# Substitutions in a minibinder against the transporter PnuC

Target, the nicotinamide riboside transporter PnuC from Hydrocarboniphaga daqingensis: MHVLESKSLHWQQNRAIALEWSGAILGMSGSLIMSVNQPWSKWAWAIWLVSNLLLLFYALMRRSYGLITMQVFFTGTSMLGFYRWIIA

Starting minibinder, 91 residues: NEKEELEKELKRLKKEKKELKKQIASLQLKNDALVLKYAAAKEDDDDDDEDDEILREMVDIESKLAKLILKLPDVPKKEAKVKAKIKKADN

Predicted complex (target, then binder):
Amino acid sequence: MHVLESKSLHWQQNRAIALEWSGAILGMSGSLIMSVNQPWSKWAWAIWLVSNLLLLFYALMRRSYGLITMQVFFTGTSMLGFYRWIIA
Amino acid sequence: NEKEELEKELKRLKKEKKELKKQIASLQLKNDALVLKYAAAKEDDDDDDEDDEILREMVDIESKLAKLILKLPDVPKKEAKVKAKIKKADN
């Protein structure tokens, strides 16, 4: 029982750390892609959307309601950018 | 002449587009840094004032980003129209 519980805690901690850094790295990558100013740089909006969703899941795992609220707004902004840049 | 004026407008629009892209990229980088800072501050449960300040900075960044996103598509559309006019003038 304790071994399974300890193993579950380690997996949850590893997932939270992975989500946090994966989201941040993707966000930074999107910003680099946008700065390159190429025709394909418009796909930075898709990268930022994925990044914001990863950070939203991180916020949900930590039960950080302030961060959850902000990641919802940033996800909405990324969806708006994706719509206006790629679809419209 | 008409072509010269169109080429000046195209140059101005390219500069404006580049500047908008830089501002958007900078704001996204600041947001990512603030999320990491907030996560670190949250692990220290004793400092609620720092958490609130970080969230306030995030709100400010979101507002600025939304305004820039609304401007950006207009600039590429104008650029495409000017390019088409220049190409037509060459014929």

The site lay mostly on target helices, where aromatic and aliphatic side chains such as Trp45, Trp48, Leu67, Met70 and Phe74 mixed with polar ones such as Ser31 and Thr77. The binder met it with helices 1 and 2. Every structure and binding effect described here was computed, and none was measured.

Each variant was made from, and compared with, the best design up to that point, called the reference. Below, residues belong to the binder unless marked as the target's.

## 1. Leu29 to Val, Tyr38 to Asn, Val59 to Ile

In helix 1, Leu29 lay against target Met28, while Tyr38 hydrogen-bonded to target Ser64 and touched target Leu67. Val59, in helix 2, met target Met70. Predicted affinity was lower, and the starting design remained the reference. The binder could not be placed reliably, so the contacts offered no explanation, though the smaller side chains at 29 and 38 may have covered less nonpolar surface.

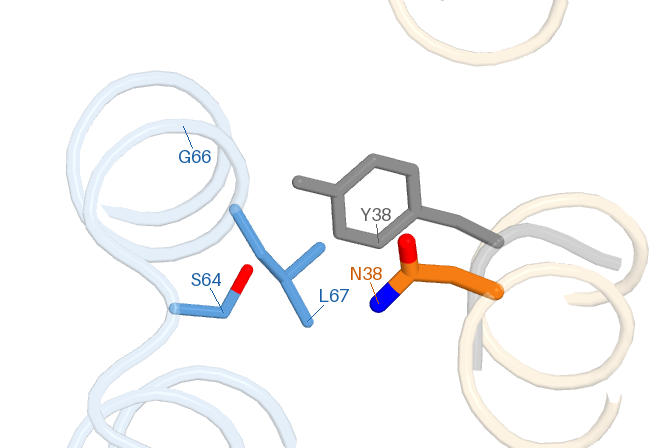
Tyr38 to Asn beside target Ser64, Gly66 and Leu67, with the old side chain gray, the new one orange and target residues blue. Dashes in these pictures mark polar contacts in a single prediction; the text follows the consensus of the predictions, so the two can differ.

## 2. Lys22 to Asn

Lys22, in helix 1, had no consistent partner on the target. Predicted affinity was essentially unchanged, and the substitution was left out. Asn22 only grazed target Ser35, suggesting a peripheral position.

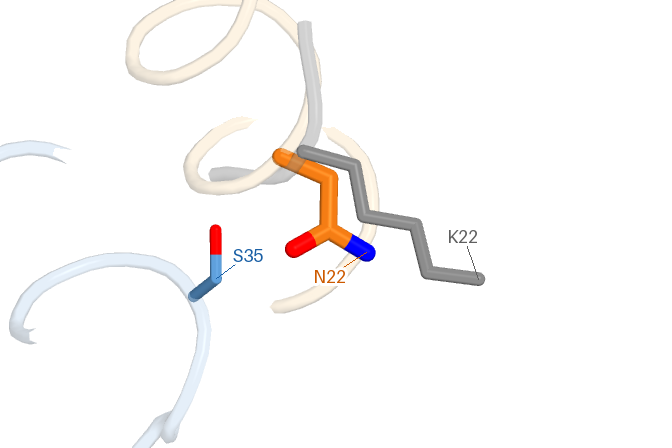
Lys22 to Asn, with target Ser35.

## 3. Ala25 to Leu, Tyr38 to Val, Leu72 to Ala

Ala25, in helix 1, sat against target Ser31 and Met34, its backbone hydrogen-bonded to that serine. Tyr38 reached target Ser64 and Leu67, and Leu72, in helix 2, touched target Trp85. The variant had lower predicted affinity and was dropped. Its binding geometry was uncertain; crowding at 25 or lost packing at 38 and 72 could each have contributed.

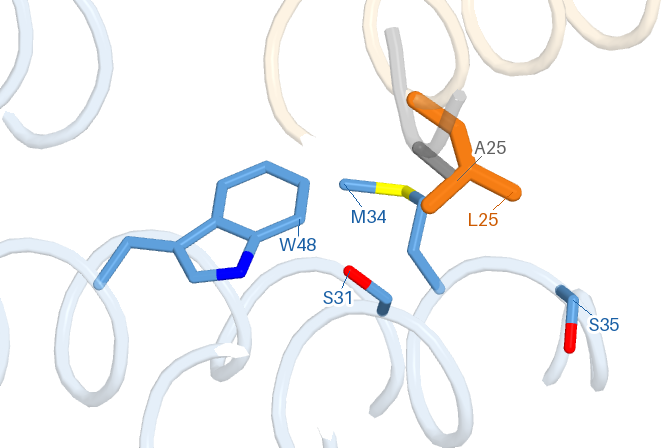
Ala25 to Leu among target Ser31, Met34, Ser35 and Trp48.

## 4. Ala25 to Tyr

This time the alanine facing target Ser31 and Met34 was replaced alone. Predicted affinity was lower, leaving the reference in place. No dependable bound arrangement emerged. The helix probably approached the target too closely here to accommodate a large ring, which would also fit the earlier leucine result.

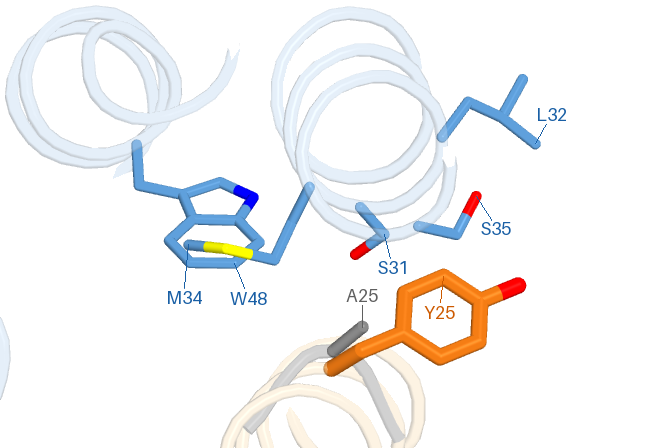
Ala25 to Tyr near target Ser31, Leu32, Met34 and Trp48.

## 5. Leu29 to Gly, Tyr38 to Asn, Met58 to Pro

Leu29 touched target Met28, and Tyr38 met target Ser64 and Leu67. Met58, in helix 2, lay across target Leu67, Met70 and Phe74. With all three replaced, predicted affinity was lower, and none was kept. The model gave no trustworthy placement. Glycine and proline both tend to destabilize helices, so the fold may have suffered along with the packing.

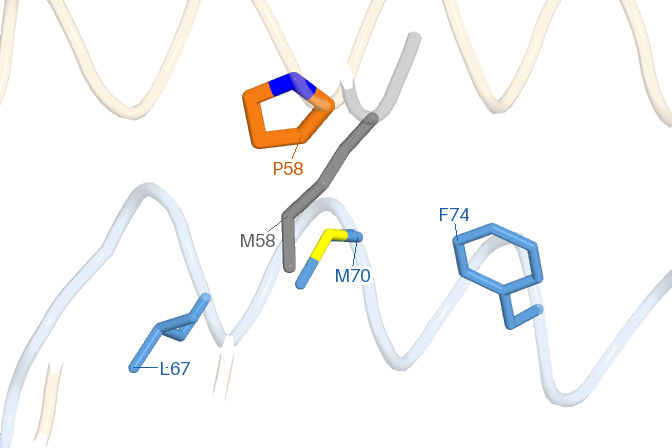
Met58 to Pro opposite target Leu67, Met70 and Phe74.

## 6. Asn31 to Lys

Asn31, in helix 1, rested against target Phe74. Lysine gave higher predicted affinity, and this variant became the reference. Lys31 kept that contact and added a hydrogen bond to target Asn52. Its long chain probably suited this mixed surface, laying methylene groups beside the ring while carrying an amino group to a polar partner.

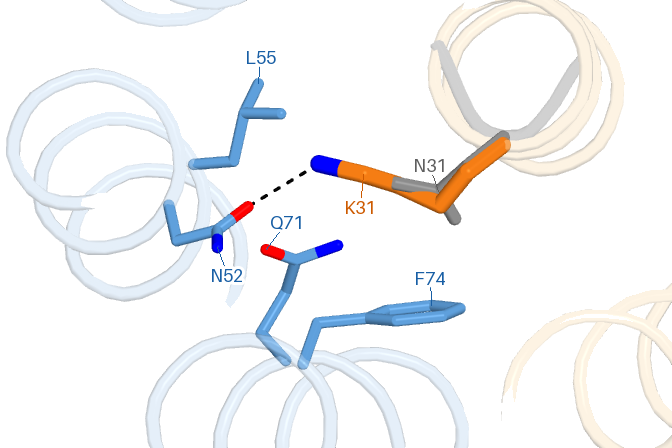
Asn31 to Lys among target Asn52, Leu55, Gln71 and Phe74.

## 7. Lys17 to Glu, Leu29 to Trp

Lys17, in helix 1, brushed target Trp85, and Leu29 contacted target Met28 and Ser31. Predicted affinity was higher, and both substitutions were carried forward. Trp29 retained those partners, reached target Leu32 and made a backbone hydrogen bond to target Ser31. Asp32 gained packing against target Ala24 and Met28, and Tyr38 regained its bond to target Ser64. Glu17 remained marginal, so the broad indole ring was the likelier contributor, although it was not tested alone.

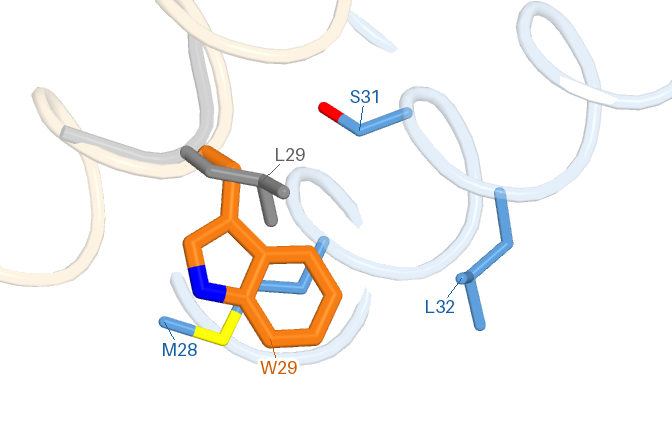
Leu29 to Trp beside target Met28, Ser31 and Leu32.

## 8. Lys31 to Glu, Leu55 to Arg

Lys31 bonded to target Asn52 and touched target Phe74, while Leu55, in helix 2, covered target Gly66. Predicted affinity was far lower, and the pair was discarded. Glu31 kept the ring contact without the hydrogen bond, and Arg55 lay against target Met70 instead. Asp32, Tyr38 and Met58 also lost interactions. Reversing the charge at 31 and putting a charge at a nonpolar contact at 55 may both have hurt.

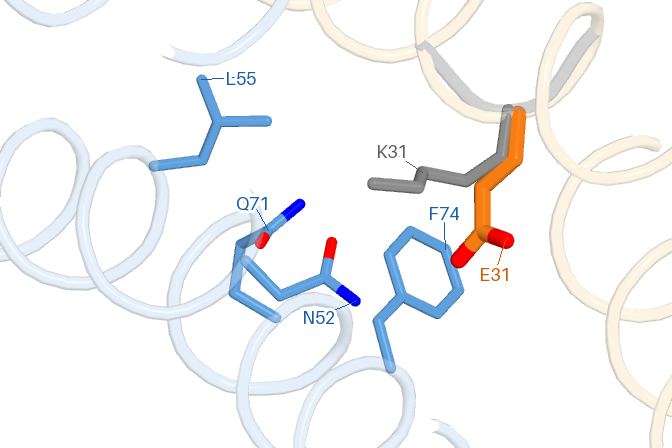
Lys31 to Glu, with target Asn52, Leu55, Gln71 and Phe74.

## 9. Trp29 to Phe

Trp29 spanned target Met28, Ser31 and Leu32. Phenylalanine left predicted affinity about the same, so tryptophan stayed. Phe29 lost target Leu32 but preserved the other contacts, including the backbone hydrogen bond, suggesting that a smaller aromatic ring was sufficient.

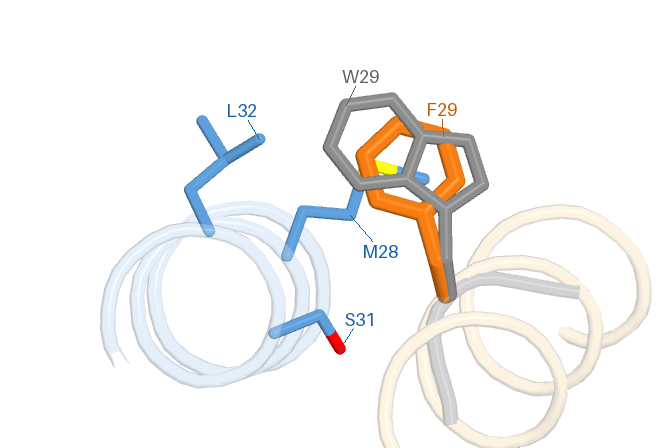
Trp29 to Phe against target Met28, Ser31 and Leu32.

## 10. Lys18 to Asp, Val35 to Pro, Ala39 to Ser

Along helix 1, Lys18 skimmed target Asn37, Val35 met target Leu55 and Leu67, and Ala39 touched target Glu20 and Tyr58. The result was a much lower predicted affinity, and the reference stood. No reliable complex was obtained. Proline, which cannot donate a backbone hydrogen bond, may have distorted the helix within the interface, but its effect was not isolated.

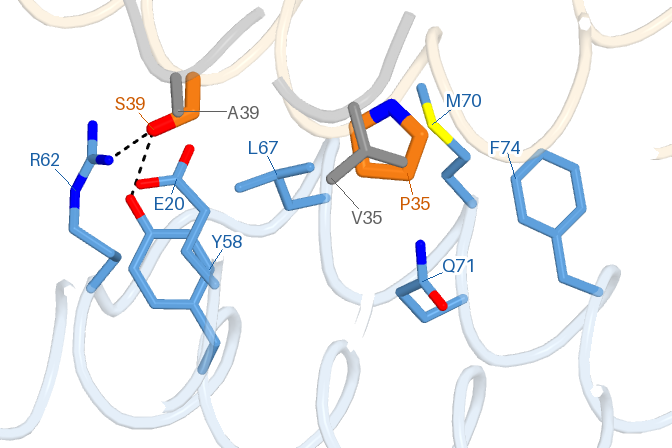
Val35 to Pro and Ala39 to Ser near target Glu20, Tyr58 and Leu67.

## 11. Lys22 to Asn, Glu43 to Asp, Glu62 to Leu

Lys22 lacked a steady contact, and Glu43, in helix 1, scarcely reached target Arg62. Glu62, in helix 2, lay on target Phe73 and Phe74 and hydrogen-bonded to target Thr77. Predicted affinity came out higher, making this the reference. Asp43 formed a salt bridge with target Arg62. Leu62 gave up the hydrogen bond but contacted target Met70 and both rings, plausibly suiting this oily patch better than a carboxylate, while Met58 lost target Phe74. Asn22 had been neutral alone, so the gain probably came from 43, 62 or both.

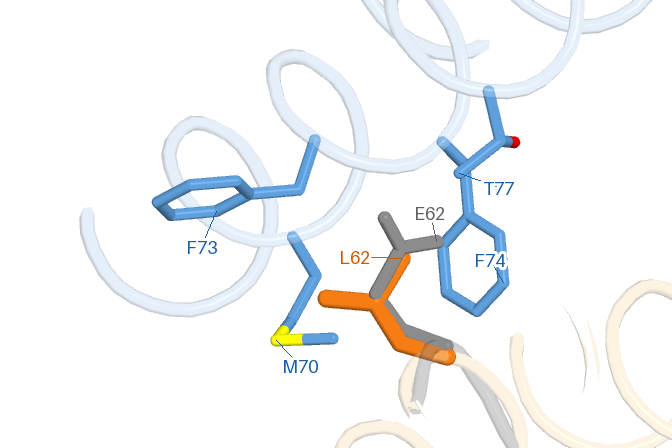
Glu62 to Leu among target Met70, Phe73, Phe74 and Thr77.

## 12. Asp32 to Thr

Asp32, in helix 1, touched target Ala24, Gly27 and Met28 and hydrogen-bonded to that methionine's backbone. Predicted affinity hardly moved, and aspartate was retained. Thr32 lost the bond and the glycine contact, and Leu36 and Ala39 lost some packing. A new hydrogen bond from Lys31 to target Gln71 may have compensated.

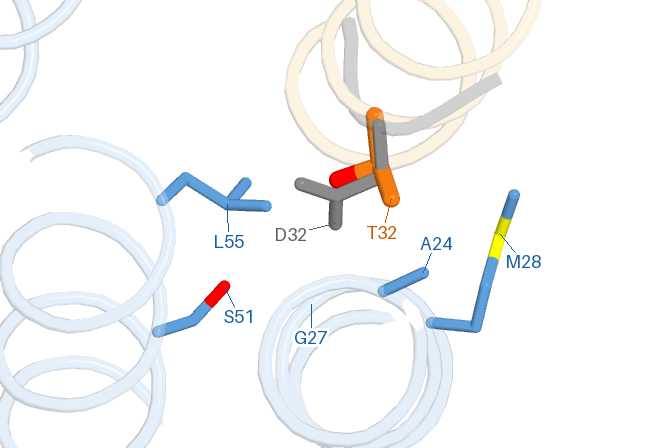
Asp32 to Thr beside target Ala24, Gly27 and Met28.

## 13. Val35 to Tyr, Lys42 to Arg, Leu62 to Phe

Val35 contacted target Leu55 and Leu67, Lys42 in helix 1 grazed target Ser64, and Leu62 met target Met70, Phe73 and Phe74. Predicted affinity was lower, so the variant was set aside. Tyr35 added target Tyr58 and Gln71 and a hydrogen bond to the backbone of target Leu55. Phe62 exchanged target Met70 for target Thr77, and Arg42 brushed target Arg62 and Ser64. Ala39 and Met58 lost packing, hinting that the extra bulk disturbed the surrounding fit.

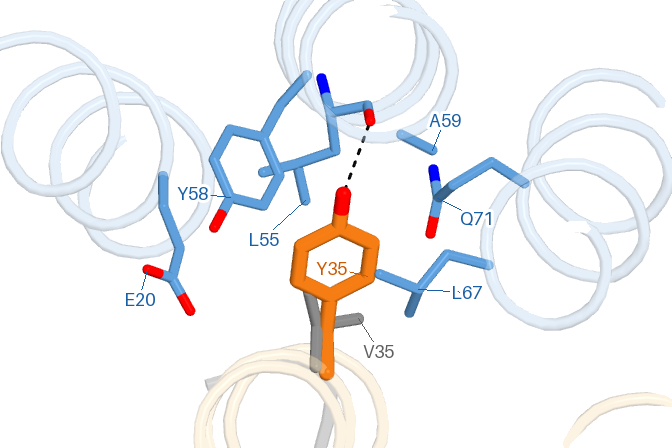
Val35 to Tyr among target Leu55, Tyr58, Leu67 and Gln71.

## 14. Ile69 to His

Ile69, in helix 2, nestled against target Trp45, Thr77 and Leu80. Histidine brought higher predicted affinity and joined the reference. His69 kept these partners and made a backbone hydrogen bond to target Arg84, while Leu70 lost its equivalent bond. Ala25 gained target Trp48, and Lys21 lost its bond to target Asn37. The flat, polar ring may have fitted better, but these exchanges did not clearly explain the gain.

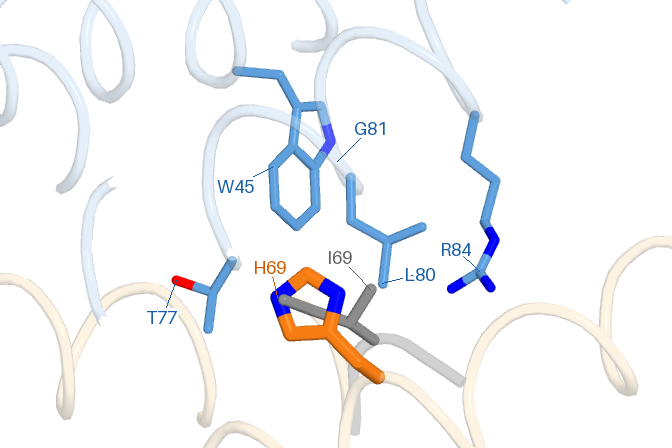
Ile69 to His near target Trp45, Thr77, Leu80 and Arg84.

## 15. Leu62 to Val

Leu62 occupied the patch formed by target Met70, Phe73 and Phe74. With valine, predicted affinity was lower, and leucine stayed. Val62 touched the same residues, and His69 gained a bond to the backbone of target Thr77, so the contacts did not account for the loss. Shorter, beta-branched valine may have packed less snugly or supported the helix less well.

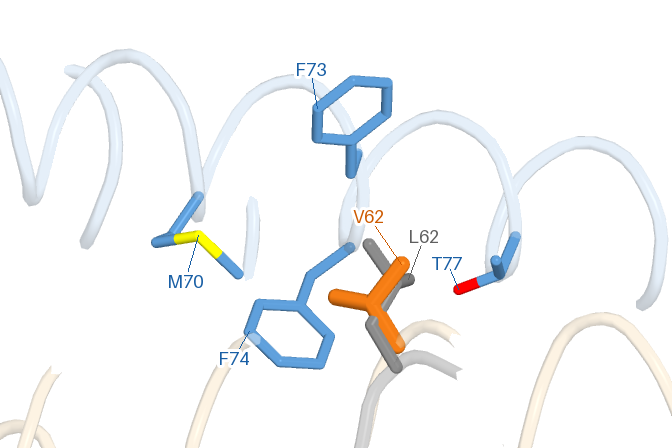
Leu62 to Val opposite target Met70, Phe73 and Phe74.

## 16. Met58 to Leu

In this reference, Met58 touched target Leu67 and Met70. Predicted affinity was similar with leucine, which was not adopted. Leu58 held target Met70 and traded target Leu67 for target Phe74, apparently an even exchange of hydrophobic contacts.

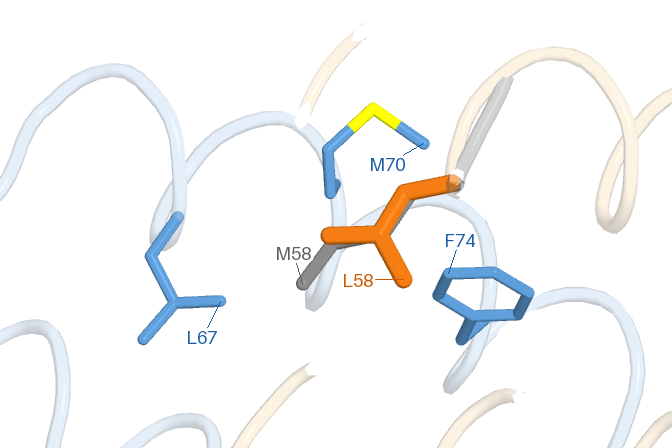
Met58 to Leu, with target Leu67, Met70 and Phe74.

## 17. Pro73 to Gly

Pro73, in helix 2, leaned on target Arg84. The variant showed higher predicted affinity and became the reference. Gly73 made only glancing contact with that arginine, but Glu17 settled against target Trp85 and Leu72 reached target Trp45. Removing the rigid proline may have let the binder adjust around these tryptophans.

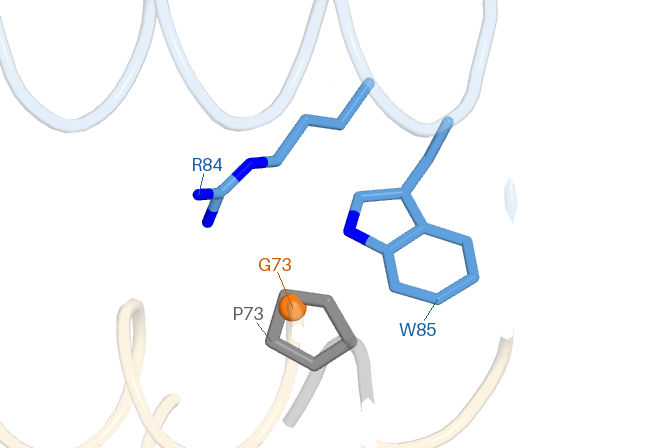
Pro73 to Gly beside target Arg84 and Trp85.

## 18. Leu36 to Met, Tyr38 to Arg, Met58 to Ala

Leu36, in helix 1, contacted target Glu20, Trp21 and Ala24. Tyr38 touched target Leu67, and Met58 covered target Leu67, Met70 and Phe74. Predicted affinity was lower, and the reference was kept. Met36 exchanged target Glu20 for target Met28, while Ala58 retained only target Met70. Arg38 and Lys42 both lay near target Arg62, whose salt bridge with Asp43 disappeared. Charge repulsion and reduced packing were both plausible causes.

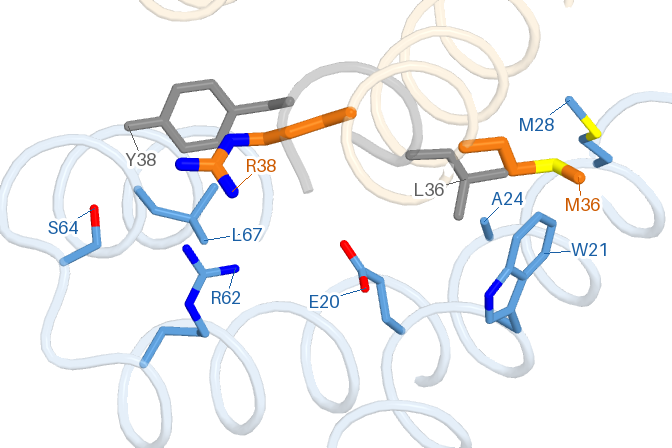
Leu36 to Met and Tyr38 to Arg near target Trp21, Ala24, Arg62 and Leu67.

## The final design

Variant 17 was the best overall, with far higher predicted affinity than the start and a confidently modelled interface. It carried Lys17 to Glu, Lys22 to Asn, Leu29 to Trp, Asn31 to Lys, Glu43 to Asp, Glu62 to Leu, Ile69 to His and Pro73 to Gly.

Final sequence: NEKEELEKELKRLKKEEKELKNQIASLQWKKDALVLKYAAAKDDDDDDDEDDEILREMVDILSKLAKLHLKLGDVPKKEAKVKAKIKKADN

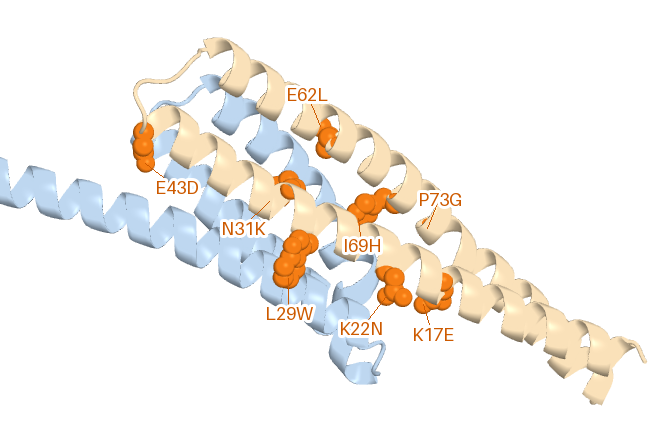
The final complex, with the target pale blue, the binder pale orange and side chains that differ from the start as orange spheres.

## What this target wants from a binder

On helix 1, the predictions favored a small residue at 25 against target Ser31 and Met34, tryptophan or phenylalanine at 29 over target Met28, and lysine at 31 reaching target Asn52 and Phe74. Aspartate at 43 complemented target Arg62, while position 32 accepted aspartate or threonine.

On helix 2, they favored methionine or leucine at 58 and leucine at 62, covering the hydrophobic patch around target Met70 and Phe74. Histidine at 69 and glycine at 73 were preferred near target Trp45 and Arg84.

Single substitutions argued against tyrosine at 25 and valine at 62. Less directly, since other changes came with them, lower predicted affinity accompanied proline at 35 or 58, larger rings at 35 and 62, glutamate at 31, arginine at 55, replacement of Tyr38, and added positive charge beside target Arg62.